Q: The target is dihydropteroate synthase from Rhodospirillales: MAAAIAAGACIINDITALTGDPRALPLAVEAGVSVILMHMQGEPRTMQVDPRYDDAASEVYTWLAARVAACRAAGLADEQIAIDPGIGFGKSVGHNVDILSRLSLYRNQRCALVVGVSRKSMIARLSRDEPPKMRLPGSLAAGLAAIEGGADILRVHDVAETVQAVAVWRAIAAGGQSPARKGQIS

The starting minibinder is: MRRRSFYLTPDGKAYDMDKPGSEPIDPATFDAEEARELRFMEILQEEAKENGIDPDVAFLYIPRED

Computed backbone of the complex, before any changes:
């Protein structure tokens, strides 16, 4: 606790640990610490055995919203809070797709939205069971879908390929509105 | 005004996505919002390194137009 706060940075995938110590959040506020809240159902060793949700996107949102509210009540500003739905952490392929297809829901918290989909098993399961290094096309597709859904920050492996894909996708999505209007790109 | 899209490589350097091959962004040129987003990415990168969860990942920041 104290070491992370002293460094001015903190990542929390379970706000209970932070709110379970009554000194942790007040110290974070006083130190100006940024907090990243990531959803996970269950424990790392067993979370993928039989994950269950009635409505994955809504339940993950509600879980994150409660933690954001706790951070705000402790005095953290919105700019100190980021959220991550935790794609692949305690979730089936169907759950992950549901969340990714409804990412705009997560923008309602007005916190930075972090999404990591690169090389994850969901890609292989939706395709032909490729090993991680053969998942680049799916990683690009899922990453672009996340950006379209409102992700602010993407966690990626293949930087050059992803930067290229984003540049092309954004130019097309803009439809020639501004930078492509008249020969500005040499 | 359009904010820069940038990415953070595993070596801790930030690069402008719209200027391929450029030098790393001078940190003094970030506005408050850009600096905040970079801080989140630096936190995520440090966590990935300390916990061994894929220490070679990079992070992209893609600001929304509105």
């Amino acid at each position: 606790m104290a070491a992370a706060i002293a460094a001015g940075a903190c990542i929390i995938n379970d706000i209970t640990a932070l709110t379970g110590d009554p000194r942790a959040l007040p110290l974070a506020v006083e130190a100006g610490v940024s907090v990243i809240l990531m959803h996970m159902q269950g424990e790392p060793r067993t979370m993928q055995v039989d994950p269950r949700y009635d409505d994955a996107a809504s339940e993950v949102y509600t879980w994150l919203a409660a933690r954001v509210a706790a951070c705000r009540a402790a005095g953290l500003a919105d700019e100190q809070i980021a959220i991550d739905p935790g794609i692949g952490f305690g979730k089936s392929v169907g759950h992950n797709v549901d969340i990714l297809s409804r990412l705009s829901l997560y923008r309602n918290q007005r916190c930075a939205l972090v999404v990591g989909v690169s090389r994850k098993s969901m890609i292989a399961r939706l395709s032909r069971d490729e090993p991680p290094k053969m998942r680049l096309p799916g990683s690009l597709a899922a990453g672009l879908a996340a950006i379209e859904g409102g992700a602010d920050i993407l966690r990626v492996h293949d930087v050059a390929e992803t930067v290229q894909a984003v540049a092309v996708w954004r130019a097309i999505a803009a439809g020639g509105q501004s930078p492509a209007r008249k020969g500005q790109i040499s | 005004m359009r904010r820069r899209s940038f990415y953070l490589t595993p070596d801790g350097k930030a690069y402008d996505m719209d200027k391929p091959g450029s030098e790393p962004i001078d940190p003094a040129t970030f506005d408050a919002e850009e600096a905040r987003e970079l801080r989140f990415m630096e936190i995520l990168q440090e966590e990935a390194k300390e916990n061994g969860i894929d220490p070679d990942v990079a992070f992209l920041y893609i600001p929304r137009e509105d």

A: All structures and binding effects here are a prediction model's estimates, not measurements.

Q: What does F40Y/L60H do? The binder's helical F40 nestles among target S34, I36, Q80, I81, A82 and A112, while its strand residue L60 touches target V156 and T162.

A: Predicted binding is much weaker. Y40 adds hydrogen bonds to the target backbone, and H60 reaches target V159 and V163. Burying polar groups may cost more than these contacts return, though either swap could be responsible.

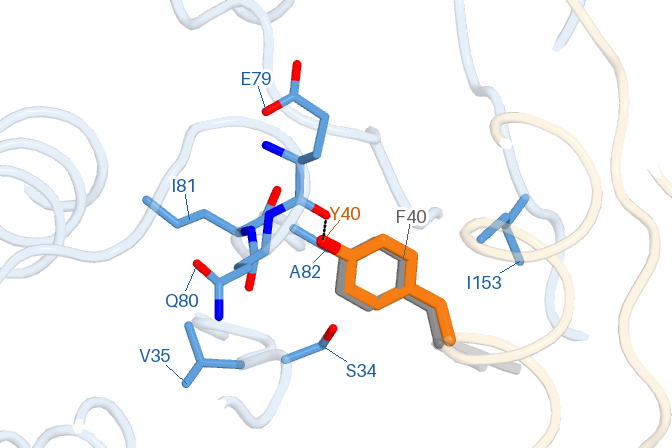
F40Y near target E79, Q80 and I81, with the old side chain gray, the new one orange and target residues blue. Dashes in these pictures mark polar contacts in a single prediction; the text counts only contacts that most of the models share.

Q: And E37M/F40H/E47L? Besides F40, this changes E37, which grazes target A112 and I153, and E47, which rests against target I11.

A: The variant is predicted to be tolerated, and the template stays. M37 lies against target A112, D152 and I153, H40 hydrogen-bonds to target S34 and the E79 backbone, and L47 keeps the old contact. Gains and losses may cancel.

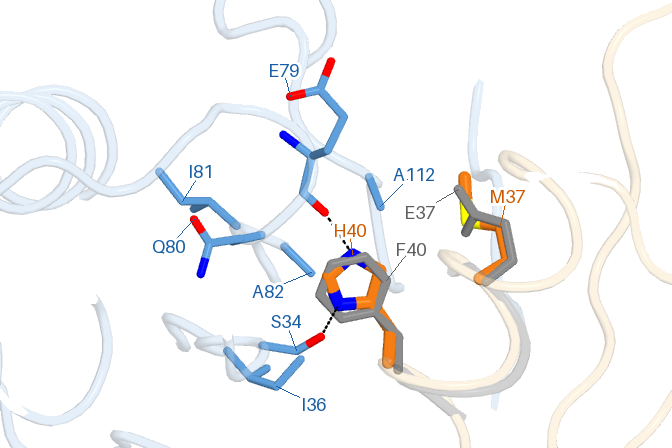
F40H and E37M beside target S34, I36, E79 and A112.

Q: What about R36A/D54G? R36 leans on target E79, and the loop residue D54 hydrogen-bonds to target H157.

A: Predicted binding is improved, making this the template. A36 hardly reaches the target and G54 has no lasting contact. Elsewhere, F40 gains target E79 and E47 forms a salt bridge with target R155, so trimming may let neighbors settle better.

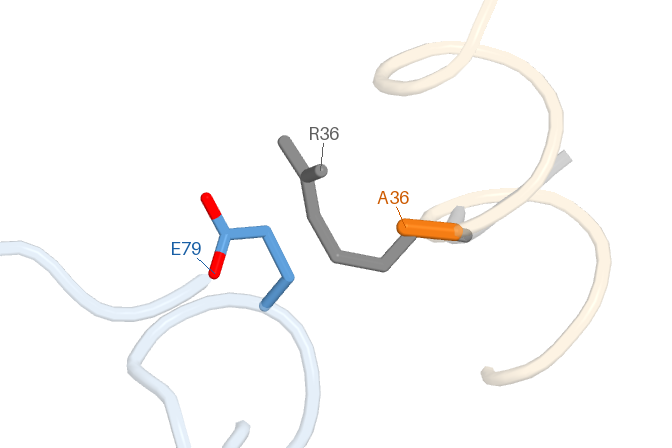
R36A next to target E79.

Q: How does I43P/R64F fare? I43 touches target A9, I11, S34 and I36. R64 forms a salt bridge with target D152, close to the like-charged R107.

A: It ranks far lower. P43 retains only target A9, and F64 only target R107. Proline probably disturbs the helix, and phenylalanine cannot form the salt bridge.

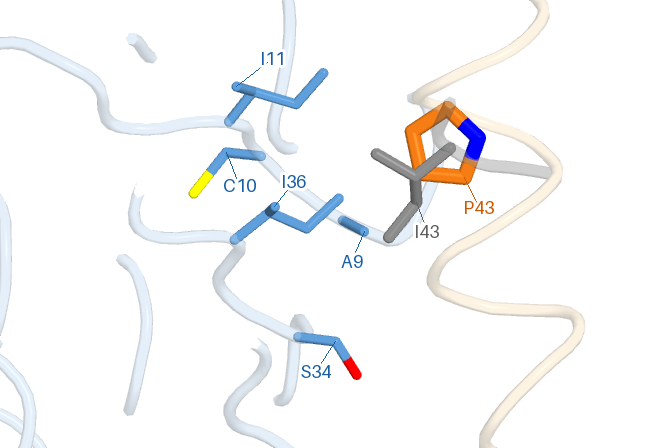
I43P near target A9, I11, S34 and I36.

Q: What happens with T9L/V57A/F59Y? T9 has no stable contact, V57 meets target R155 and H157, and F59 covers target I153 and R155.

A: Predicted binding is essentially unchanged, so nothing carries forward. L9 reaches target V159 and Y59 hydrogen-bonds to target R155, perhaps offsetting the loss of target H157 by A57 and of E47's salt bridge.

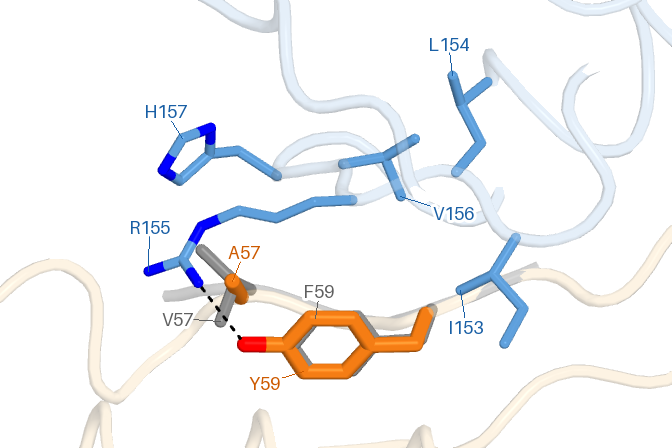
F59Y and V57A near target I153, R155 and H157.

Q: And V57Y/R64Y, replacing the valine beside target R155 and H157 and the arginine paired with target D152?

A: Predicted affinity is lower. Y57 keeps both neighbors, while Y64 touches target R107 and G150. The missing salt bridge is a plausible cause, as with F64.

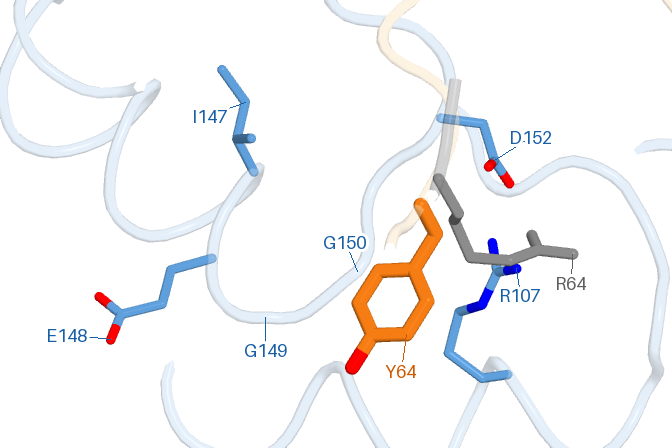
R64Y near target R107, G150 and D152.

Q: What of Y7H/L44F? Y7 sits against target V159 and V163, and L44 against target I36 and V114.

A: This is predicted to be severely damaging, and the binder cannot be placed reliably. Histidine may be too polar for the valines, or phenylalanine too bulky, but no dependable contacts are available to say.

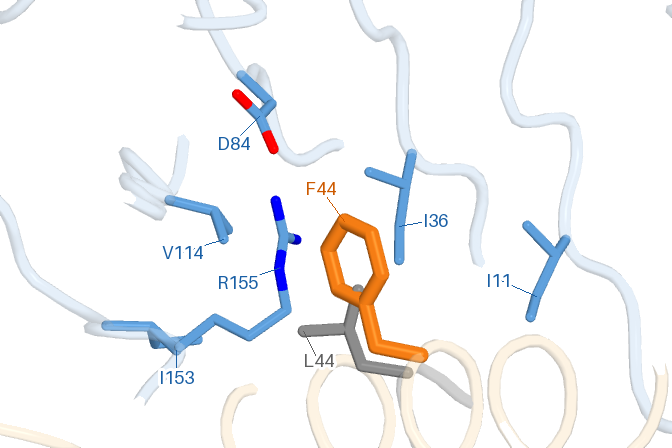
L44F near target I36 and V114.

Q: How about R2W/F59L? R2 lies near the like-charged target R170, and F59 spans target I153 and R155.

A: Predicted binding drops sharply. W2 touches target R181 and L59 keeps both partners, so the contacts don't explain it. A flat ring may suit position 59 better.

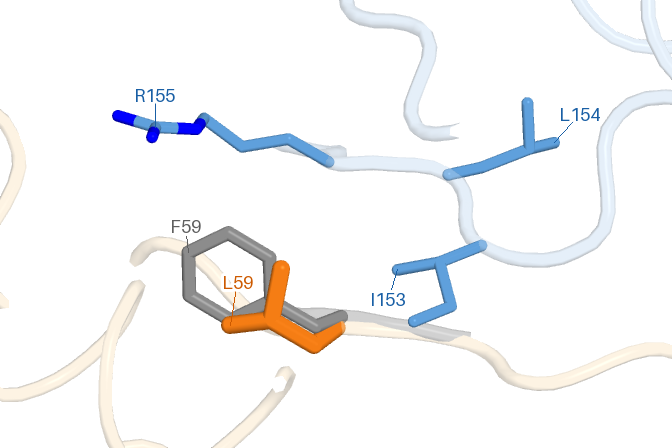
F59L beside target I153 and R155.

Q: What follows from M17Y/L60V? M17 touches target V163 and V166. L60 meets target V156 and T162, and pairs through its backbone with target L154.

A: The variant ranks far lower, with no trustworthy binding arrangement. A rigid ring or a side chain branching near the backbone might fit poorly, but that is conjecture.

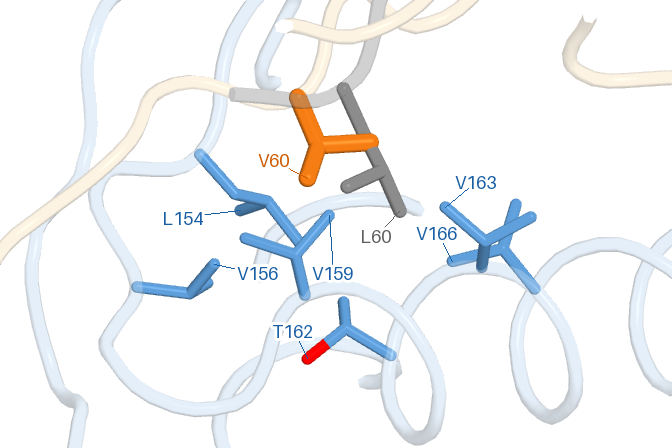
L60V near target L154, V156 and T162.

Q: And E37M/E47D/L60A? E37 skims target A112, D152 and I153, E47 engages target I11 and R155, and L60 lies against target V156 and T162.

A: It is predicted to be advantageous and becomes the template. M37 fits more closely against the same neighbors, D47 has no persistent contact, and A60 keeps only its backbone bond to target L154. Methionine may cover the hydrophobic surface while alanine eases strand pairing, though neither is isolated.

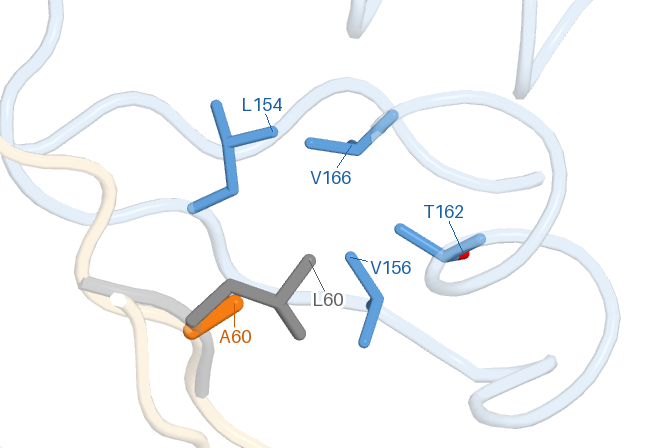
L60A near target L154, V156 and T162.

Q: What does Y7F/V57A/A60L do? Y7 contacts target V159 and V163, V57 target R155 and H157, and A60 the backbone of target L154.

A: Predicted binding is reduced. F7 keeps both valines, A57 loses target H157, and L60 regains target V156 and T162. This fits a preference for a small residue at 60, although the other swaps may contribute.

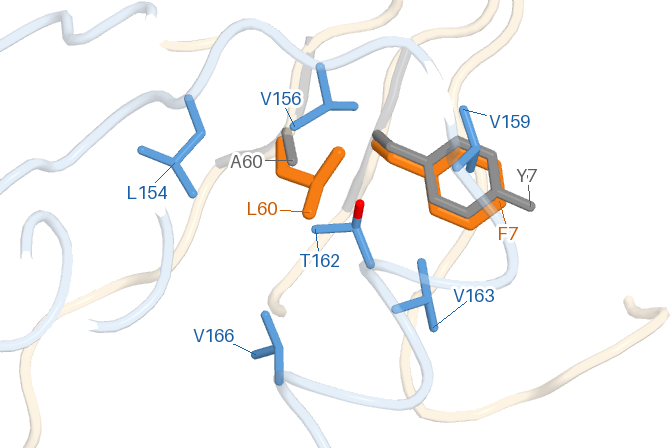
A60L and Y7F near target V156, V159, T162 and V163.

Q: What about M41Y/F59E, where M41 rests on target I153 and F59 on target R155?

A: Predicted affinity is far lower. Y41 keeps its partner, but E59 only brushes target D152 and V166, and V57 loses its contacts. Exchanging a ring for a charge probably unsettles the binder's strand.

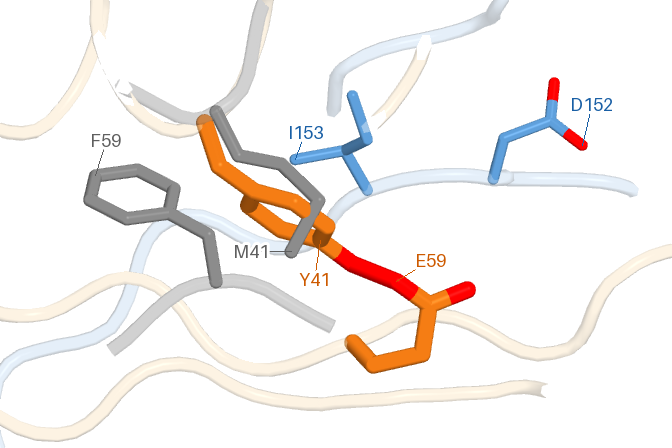
F59E and M41Y near target D152 and I153, with the old binder laid onto the new pose.

Q: And R39D/F40K/A58G? R39 grazes target S34, F40 fills the pocket around target I36 and A82, and A58 bonds to the backbone of target V156.

A: The combination is predicted to be very damaging. D39 hydrogen-bonds to target S34 and G58 keeps the backbone bond, but K40 loses target S34, Q80, I81 and I153. A charged chain likely fills this pocket poorly, and glycine may loosen the strand.

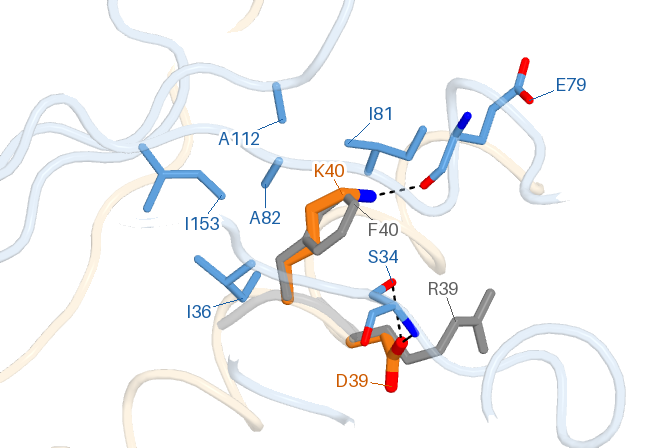
F40K and R39D near target S34, I36, E79 and A82.

Q: How does M41H/L44E/D47K compare? M41 touches target I153, L44 touches target I36 and V114, and D47 has no regular partner.

A: It ranks much lower. H41 loses contact, E44 trades target V114 for a salt bridge with target R155, and K47 reaches target I11. The new charge pair seemingly cannot replace the helix's hydrophobic face.

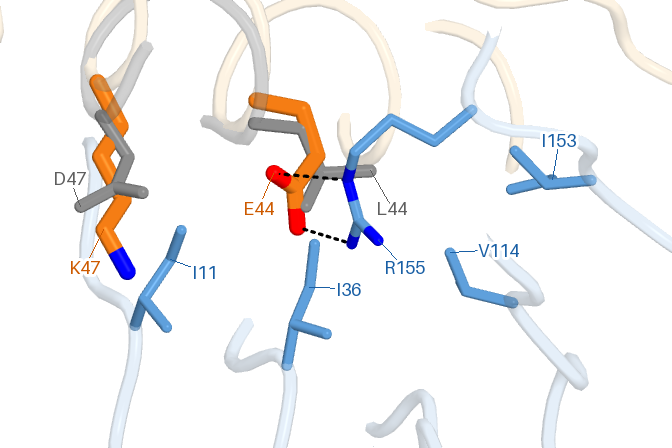
L44E and D47K near target I11, I36, V114 and R155.

Q: What of R2A/D56E/F59Y? R2 lies against target R170, D56 skims target V156 and H157, and F59 meets target R155.

A: Predicted binding is about the same, and the template stays. A2 loses contact, E56 remains peripheral, and Y59 adds target I153 and a hydrogen bond to target R155. Position 59 again seems to accept either aromatic ring.

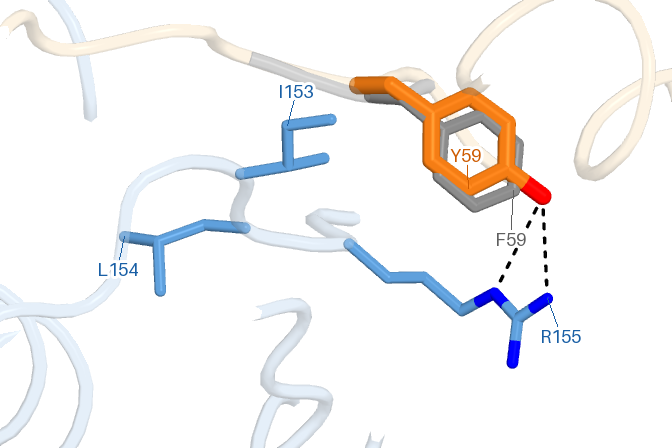
F59Y beside target I153 and R155.

Q: And I43T/V57I/I62A? I43 contacts target C10, I11, S34 and I36, V57 target R155 and H157, and I62 target I147 and L154.

A: Predicted binding is greatly reduced. T43 loses target I11 and S34, I57 loses target R155, and A62 loses target L154 while keeping its backbone bond to target D152. Shrinking the isoleucines probably leaves hydrophobic gaps.

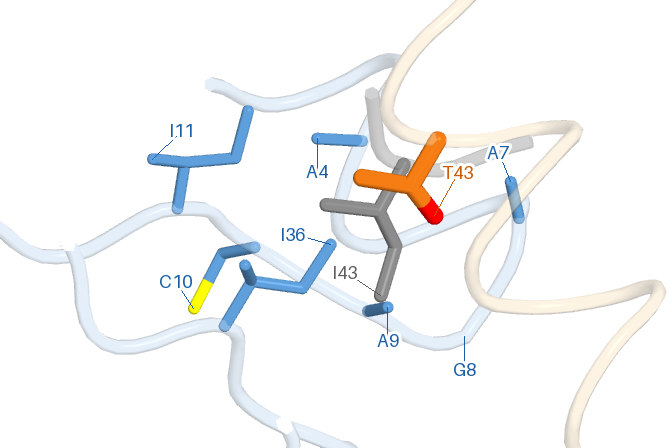
I43T near target A9, C10, I11 and I36.

Q: What happens with A36G/A58L? A36 just reaches target E79, and A58 pairs with the backbone of target V156.

A: Predicted affinity falls steeply. The binder shifts, G36 has no stable contact, and L58 touches target R155 but loses the backbone bond. Leucine may crowd the paired strands, and glycine may weaken the helix.

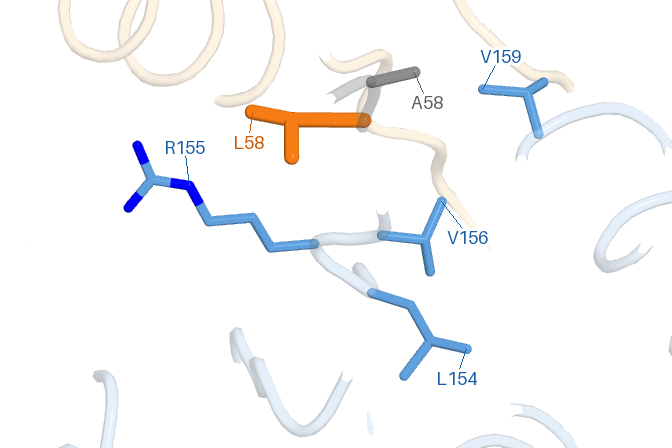
A58L near target R155, V156 and V159.

Q: Which design ranks highest overall?

A: The one carrying R36A/E37M/E47D/D54G/L60A. It ranks far above the start, with a confidently predicted interface.

Its sequence is: MRRRSFYLTPDGKAYDMDKPGSEPIDPATFDAEEAAMLRFMEILQEDAKENGIGPDVAFAYIPRED

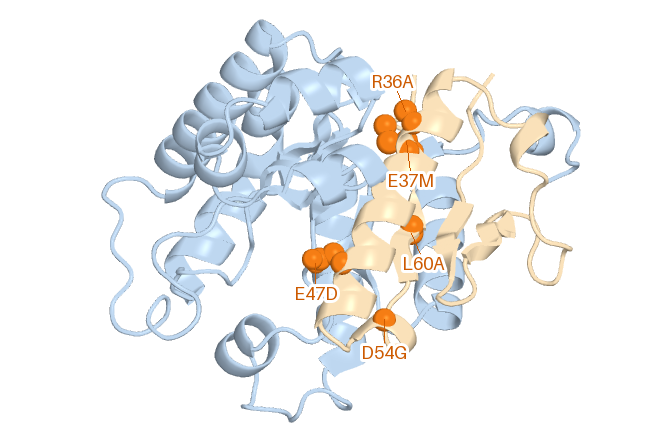
The final complex, with the target pale blue, the binder pale orange and side chains that differ from the start as orange spheres.

Q: What does this target want from a binder?

A: The predictions favor a hydrophobic helix face and backbone pairing along a strand, though grouped swaps leave individual roles uncertain. On the binder's helix, M37, F40, M41, I43 and L44 cover the surface around target I36, A112, V114 and I153. Histidine appears tolerable at 40.

Binder A58, A60 and I62 bond to the backbones of target V156, L154 and D152. Alanine is favored at 58 and 60, phenylalanine or tyrosine at 59, and a large hydrophobic side chain at 62. At the edges, the best design keeps Y7 and M17 against target V163, V57 beside target R155 and H157, and R64 paired with target D152, while long side chains seem unnecessary at 36 and 54.

The predictions argue against proline in the helix, charges at 40, 44 or 59, and bulk at 58 or 60, even when a swap adds a hydrogen bond or salt bridge.